Client: What is the target, and where does the binder sit?

Consultant: It is TFB5 from Heterotrichida, a subunit of the transcription and DNA repair factor IIH. The site spans a strand, neighbouring helices and loops. All structures and binding effects here are computed, not measured.

Client: Here is the target sequence: MVKKSEGIFICCDEPIKQYLRYLDQNHKFIIRDLGEGQLFIRQDAIKSVKEWVEEYLDQQTFRKPESANNFTN

And the starting nanobody, numbered sequentially along its chain: QVQLQESGGGSVQAGGSLRLSCVASGSVGRILEWDWYRQAPGKQRELVAGITEGGRTVYGDFVKGRFTISRDNAKNTVYLQMDSLKPEDTAVYYCAAWILLVRGVAAEYWGHGTQVTVSS

Computed backbone of the complex, before any changes:
């Protein structure tokens, strides 16, 4: 078996991608940056990514009511 | 955390039918899109069908009306009805899904594949 590359592809908004790249400097969870808002990350980082992004969005306040569609493209 | 599992594959004679299912389990959030792909030995993986959250569908050109994708959101399940099967349809079929993790971030999950064999 090739490395059990327990990674997962994610699609994220550009501000969120920049935040995740910043966090990657210390936490080392991004396996590959795919461009276009896409990242391949360690699968064991999924929970952390969710929590970090939730914290980030809370800090951005309530100015943007909805952005669910932005992550798809 | 989220697992996709295909079922319904098997062997059938040309002209026959099969119905594939794929179930998402675990911490399944909002599923934005289901896709079916296939890969025959020595060939590149190719899109068979996709269905969005809103119900829009897309099919690979080779399908030519023979397959129908559908989803049951209550069961976190996608289906692929395959009719008029040809030997050329022999492949491993994979389901994939884009699932929302949190606002602004979605992840792509893949199943393990199910073999479909169509004999002359």
């Amino acid at each position: 078996m090739v490395k059990k590359s327990e990674g997962i592809f994610i699609c994220c908004d550009e501000p969120i991608k920049q935040y995740l790249r910043y966090l990657d400097q210390n936490h080392k969870f991004i396996i590959r940056d795919l461009g276009e808002g896409q990242l391949f990350i360690r699968q064991d980082a999924i929970k952390s990514v969710k929590e970090w992004v939730e914290e980030y969005l809370d800090q951005q306040t309530f100015r943007k009511p909805e952005s669910a569609n932005n992550f798809t493209n | 955390q989220v697992q996709l599992q295909e079922s319904g594959g098997g062997s059938v004679q040309a002209g026959g039918s099969l119905r594939l299912s794929c179930v998402a389990s675990g911490s399944v959030g909002r599923i934005l899109e289901w896709d079916w792909y296939r890969q025959a030995p020595g060939k590149q993986r190719e899109l068979v069908a996709g269905i969005t959250e809103g119900g829009r569908t897309v099919y690979g050109d080779f399908v030519k009306g023979r397959f129908t994708i559908s989803r049951d959101n209550a069961k976190n399940t996608v289906y692929l009805q395959m009719d008029s099967l040809k030997p050329e349809d022999t492949a491993v079929y994979y389901c994939a899904a884009w699932i929302l993790l949190v606002r602004g971030v979605a992840a792509e999950y893949w199943g393990h594949g199910t073999q479909v064999t169509v004999s002359s």

Consultant: The binder's CDR3 loop pairs its backbone with target Phe9, Cys11 and Asp13, while its Val105 packs against target Ile10, Cys12, Ile16 and Val53. Every mutation is in the binder and is judged against the parent sequence, the best design so far.

Client: In the first trial, does E108N reduce predicted affinity?

Consultant: No, it raises it. Asn108 keeps the backbone hydrogen bond to target Phe9 and adds packing against it, perhaps because a neutral side chain suits an aromatic neighbour. Binder Leu101 and Val102 also gain contact with target Lys50, and binder Tyr109 with target Ile46. This becomes the parent sequence.

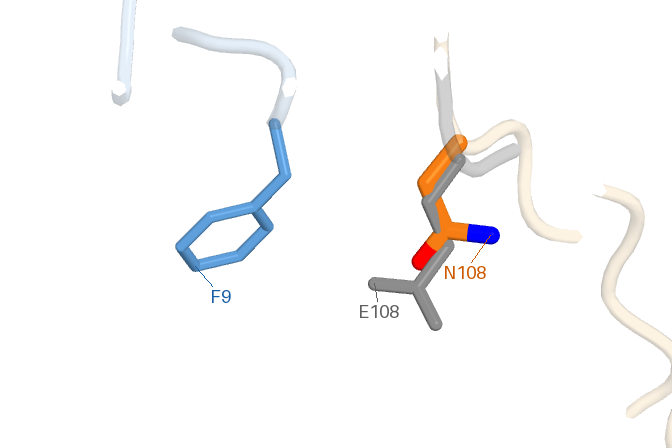
E108N beside target Phe9, with the old side chain gray, the new one orange and target residues blue. In every panel, a dashed line is a polar contact in that particular model; a bond that most other predictions lack is treated as absent in the text.

Client: How is predicted binding affected by Y109V?

Consultant: Negatively. Tyr109 lies against target Ile8 and Ile46, whereas valine only grazes Ile8, and binder Leu101 loses target Lys50. Valine is probably too short to cover this hydrophobic patch, so tyrosine stays.

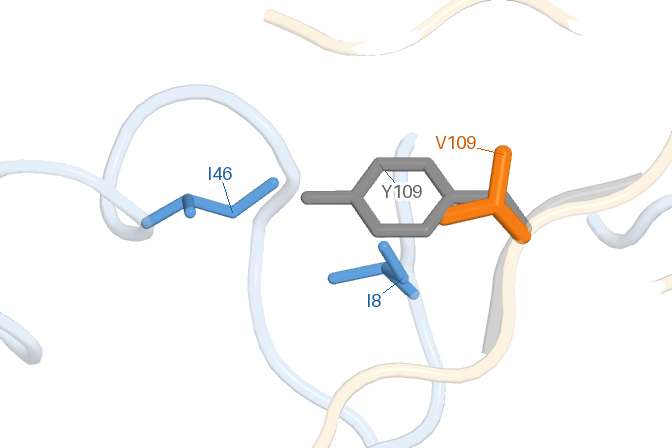
Y109V with target Ile8 and Ile46.

Client: Hypothetically, would L101Y, R103F, A106V and Y109L make the binder worse or better?

Consultant: Much worse, as predicted. The parent's Leu101 and Tyr109 both rest on target Ile46, and its Ala106 bonds to the backbone of target Cys11. The variant has no reliable pose, so no single mutation can be blamed. None is kept.

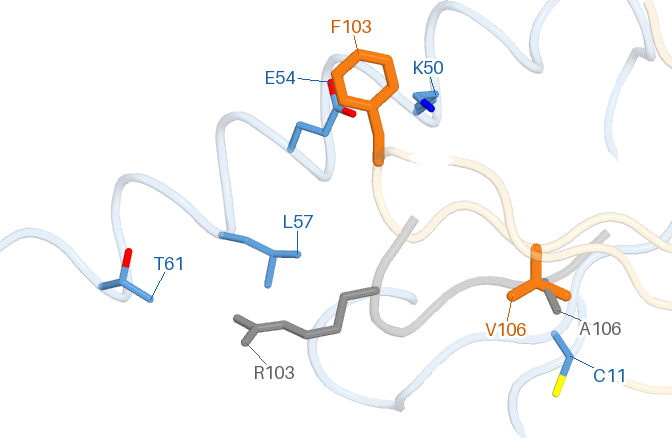
A106V and R103F laid onto the parent's pose, near target Cys11, Lys50, Glu54, Leu57 and Thr61.

Client: Frankly, are W34F, V58T, L101Y and N108L bad news for binding?

Consultant: Yes, predicted binding suffers badly, and the set is dropped. Binder positions 34 and 58 have no steady target contact, Tyr101 still meets target Ile46 and Lys50, and Leu108 still holds target Phe9. Binder Tyr109 loses target Ile46, but that hardly explains so large a fall.

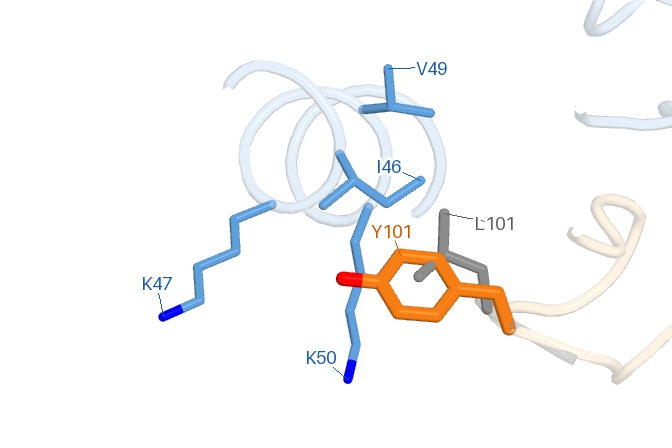
L101Y with target Ile46, Lys47, Val49 and Lys50.

Client: Do W98I, L101V, V102I and R103K reduce predicted affinity?

Consultant: Yes, they do, and the parent stands. Trp98 packs on target Ile10 and Cys11, which isoleucine fails to reach, and binder Tyr109 loses target Ile46. Val101 keeps its partners, Ile102 adds target Glu54, and position 103 remains peripheral. The missing ring is a plausible cause, though not isolated here.

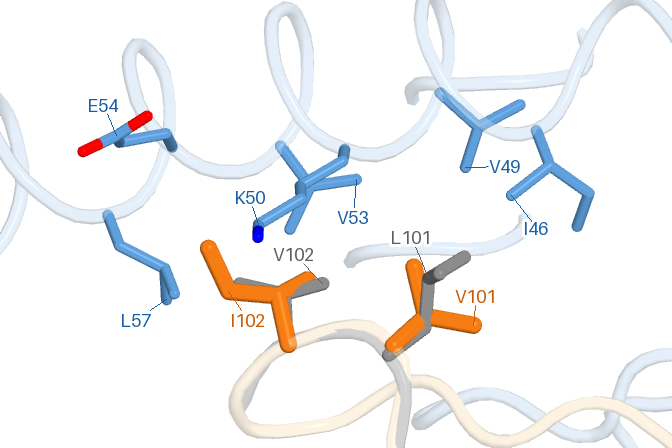
V102I and L101V along target Ile46, Val49, Lys50, Val53, Glu54 and Leu57.

Client: How is predicted binding affected by L32K?

Consultant: Positively. Neither leucine nor lysine at this CDR1 position holds a steady target contact in this comparison, so the contacts leave the gain unexplained. Lys32 joins the parent sequence.

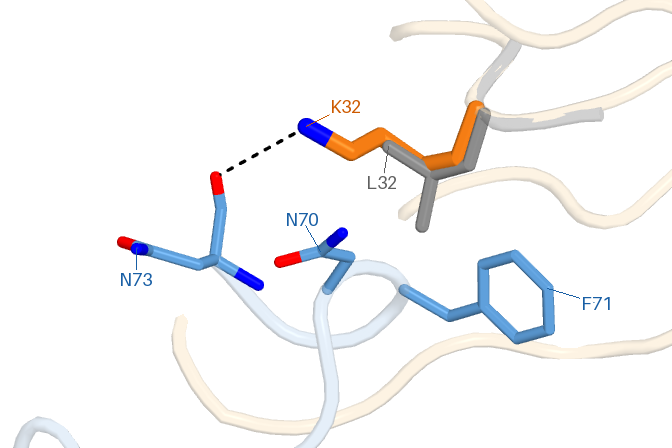
L32K near target Asn70, Phe71 and Asn73.

Client: Would E33R, V58T, A106V and N108L make it worse or better?

Consultant: Better, by prediction. Val106 keeps the backbone bond to target Cys11 and adds packing on target Phe71 and Thr72. Leu108 bonds to and packs on target Phe9. Arg33 brushes target Phe71, Thr58 makes no steady contact, and binder Trp98 loses target Ile10. Hydrophobic side chains beside the phenylalanines may help, but the gain belongs to the group, and all four carry forward.

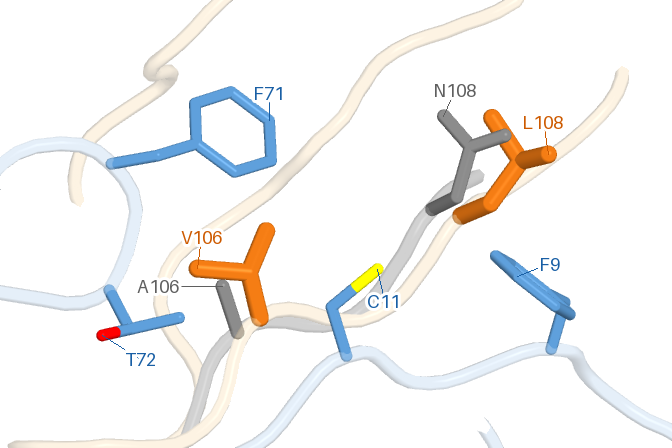
A106V and N108L with target Phe9, Cys11, Phe71 and Thr72.

Client: Are G29P, K32L, V106A and L108Q bad news?

Consultant: Yes, predicted binding suffers. In the current parent, Lys32 hydrogen-bonds to the backbone of target Asn70 and Asn73 and packs on target Phe71; leucine does none of this. Ala106 and Gln108 keep their backbone bonds but lose their packing, while position 29 stays clear of the target. Binder Trp98 regains target Ile10, apparently too little compensation. The parent stays.

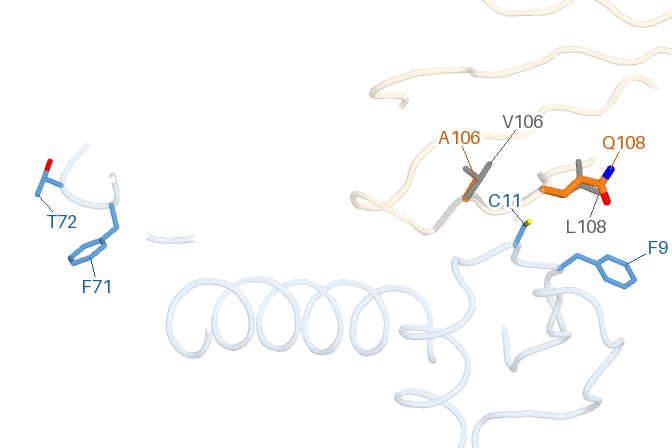
V106A and L108Q with target Phe9, Cys11, Phe71 and Thr72.

Client: Does A107L reduce predicted affinity?

Consultant: Yes, it reduces it. Ala107 touches target Ile8, and leucine also reaches target Ile10 and Ile46. Extra contact need not mean a better fit: the larger side chain may crowd the paired strands. Alanine is retained.

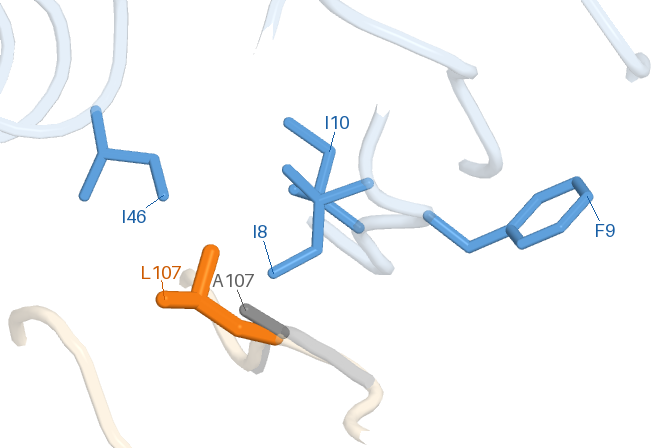
A107L among target Ile8, Phe9, Ile10 and Ile46.

Client: How do R30Y, V102I, R103L and G104D affect predicted binding?

Consultant: Very negatively, so none is adopted. Gly104 makes backbone bonds with target Asp13 and Thr72; aspartate loses both and puts a negative charge beside Asp13, a likely contributor. Tyr30 loses a faint touch on target Asn73. Ile102 adds target Glu54, and Leu103 keeps target Leu57 while removing a positive charge near target Arg63, yet these do not rescue the set.

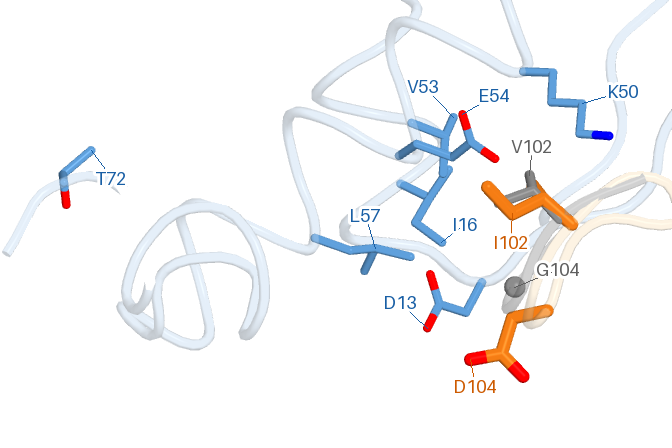
V102I and G104D with target Asp13, Ile16, Lys50, Val53, Glu54, Leu57 and Thr72.

Client: Would L108I make the binder worse or better?

Consultant: Worse, in the model. Both residues bond to the backbone of target Phe9 and pack against it, so the contacts offer no explanation. Isoleucine branches closer to the backbone and may fit less comfortably. Leucine remains.

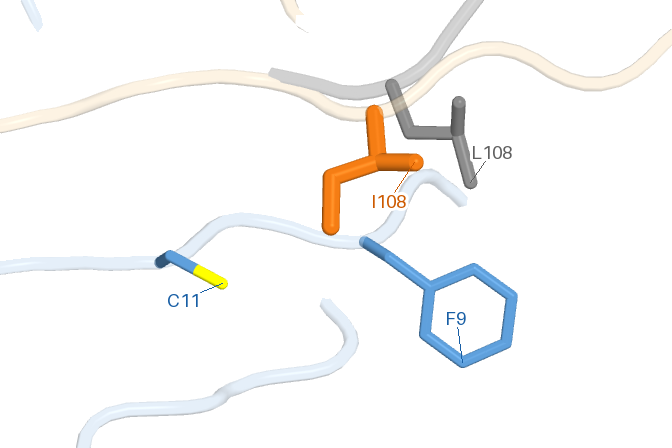
L108I beside target Phe9 and Cys11.

Client: Is G104H bad news for binding?

Consultant: Yes, binding is predicted to suffer. Histidine hydrogen-bonds to target Asp13 and packs on it and target Leu57, but glycine's backbone bonds to target Asp13 and Thr72 disappear. With aspartate losing them too, this turn probably depends on glycine's small size or flexibility. Gly104 stays.

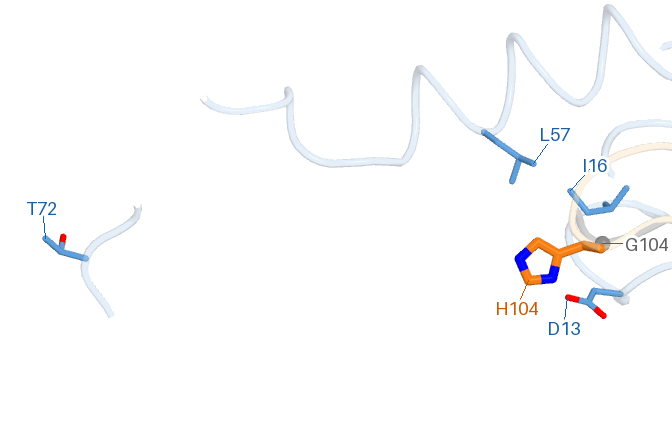
G104H with target Asp13, Ile16, Leu57 and Thr72.

Client: Does L101F reduce predicted affinity?

Consultant: Yes, it lowers it. Phenylalanine keeps target Ile46 and Lys50 and adds target Val49, but binder Trp98 loses target Cys11. A ring against this helix may nudge the loop out of place, consistent with the earlier sets containing Tyr101. We keep leucine.

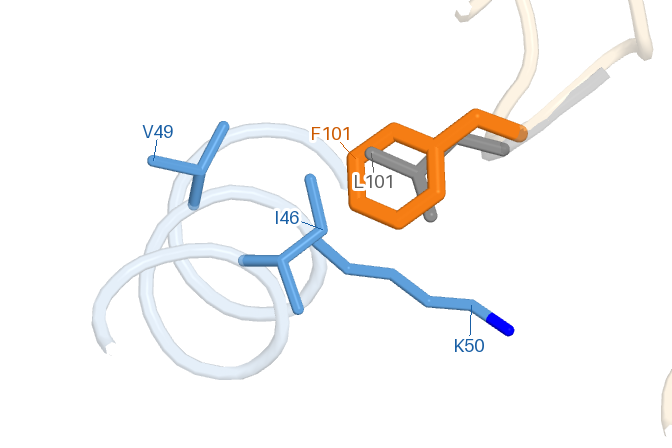
L101F against target Ile46, Val49 and Lys50.

Client: How is predicted binding affected by R33L?

Consultant: Very negatively. Arg33 only skims target Phe71, whereas Leu33 packs on the target's Arg32 and Phe40, outside the parent's site. That suggests a shifted pose, so arginine may help orient the binder despite its slight contact. It stays.

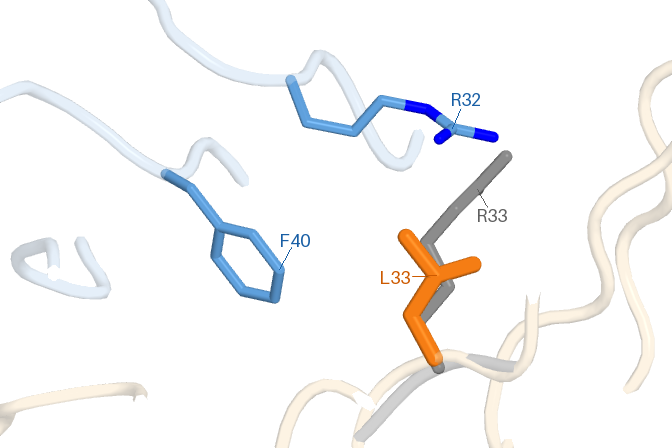
R33L near target Arg32 and Phe40, with the old binder laid onto the new pose.

Client: Hypothetically, would R30F, K32D, V106P and Y109T make it worse or better?

Consultant: Far worse, by prediction, and the parent is unchanged. No dependable pose emerges, so any cause is conjecture. Proline lacks the backbone NH that position 106 may need to pair with target Cys11, and aspartate reverses the charge that sits by the backbone of target Asn70 and Asn73.

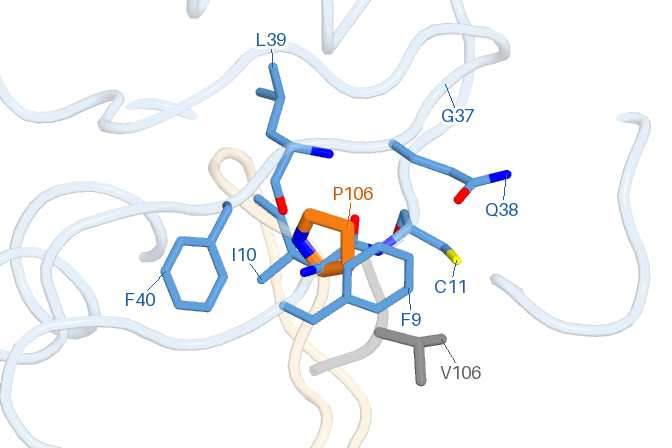
V106P laid onto the parent's pose, near target Phe9, Ile10, Cys11 and Gly37 to Phe40.

Client: Frankly, is W98I alone bad news?

Consultant: Yes, predicted binding suffers. Trp98 spans target Phe9, Cys11 and Phe71, while isoleucine makes no steady contact, and binder Leu101 loses target Lys50. The broad ring seems necessary to bridge the target's strand and terminal loop, and it is retained.

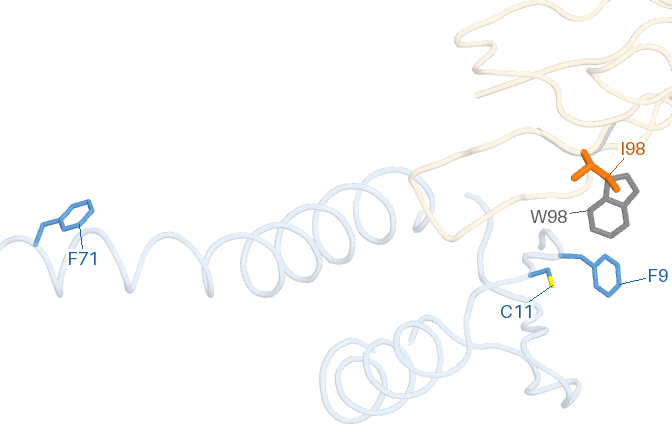
W98I with target Phe9, Cys11 and Phe71.

Client: Do R30Y, L100Y, G104N and L108F reduce predicted affinity?

Consultant: Yes, sharply, and all are discarded. Tyr100 loses leucine's packing on target Thr72 and Asn73, and Tyr30 no longer brushes Asn73. Asn104 hydrogen-bonds to target Asp13 and touches target Ile16, but forfeits glycine's backbone bonds. Phe108 still holds target Phe9. A looser grip on the terminal loop may be responsible.

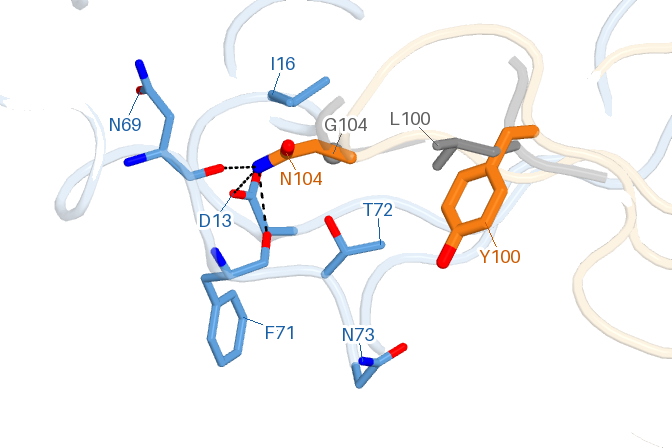
G104N and L100Y with target Asp13, Ile16, Asn69, Phe71, Thr72 and Asn73.

Client: How is predicted binding affected by Y109W?

Consultant: It isn't, really. Either ring packs on target Ile8, so the larger one appears to add nothing. Tyrosine stays.

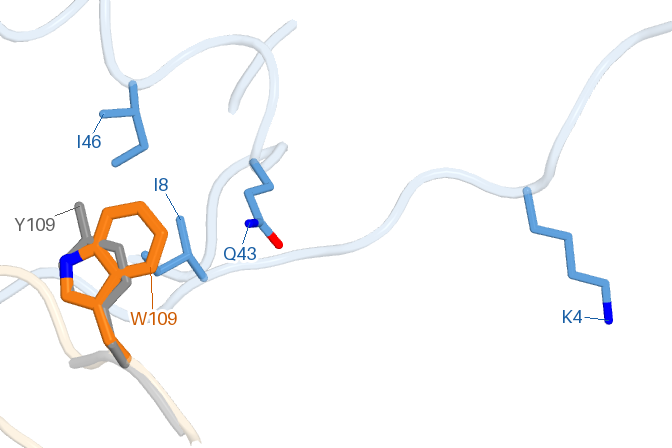
Y109W near target Lys4, Ile8, Gln43 and Ile46.

Client: Which design is best overall?

Consultant: The one from the seventh trial, carrying L32K, E33R, V58T, A106V and E108L relative to the start. It is predicted to bind far better than the starting nanobody, with a confidently modelled interface.

Its sequence is: QVQLQESGGGSVQAGGSLRLSCVASGSVGRIKRWDWYRQAPGKQRELVAGITEGGRTTYGDFVKGRFTISRDNAKNTVYLQMDSLKPEDTAVYYCAAWILLVRGVVALYWGHGTQVTVSS

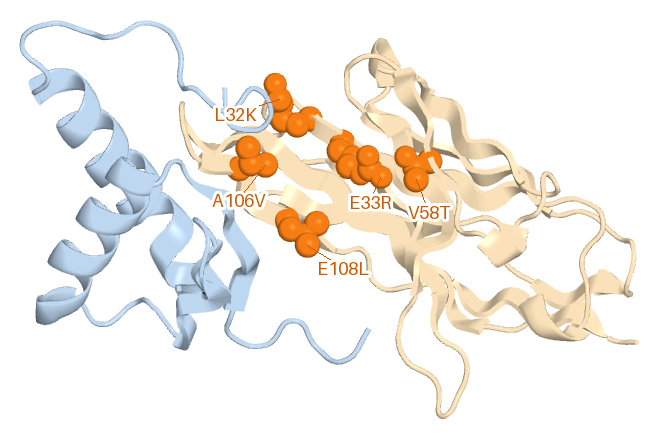
The final complex, with the target pale blue, the binder pale orange and side chains that differ from the start as orange spheres.

Client: What does this target want from a binder?

Consultant: The predictions favor a CDR3 that pairs through its backbone: binder position 108 with target Phe9, 106 with target Cys11, and glycine at 104 with target Asp13 and Thr72. Around that, they favor closely fitting hydrophobic side chains. Binder Trp98 bridges target Phe9, Cys11 and Phe71, Leu101 lies on the helix, Ala107 stays small, Leu108 covers target Phe9, and an aromatic at 109 meets target Ile8. Binder Leu100, Val102, Val105 and Val106 complete the packing, though none is tested alone. In CDR1, they favor lysine at 32, which reaches the target's terminal loop, and arginine at 33.

They disfavor replacing binder Gly104, adding bulk at 101 or 107, shrinking 98 or 109, and placing isoleucine at 108 or leucine at 33. Proline in the paired strand and negative charge beside target Asp13 also look risky, though both appear only alongside other mutations.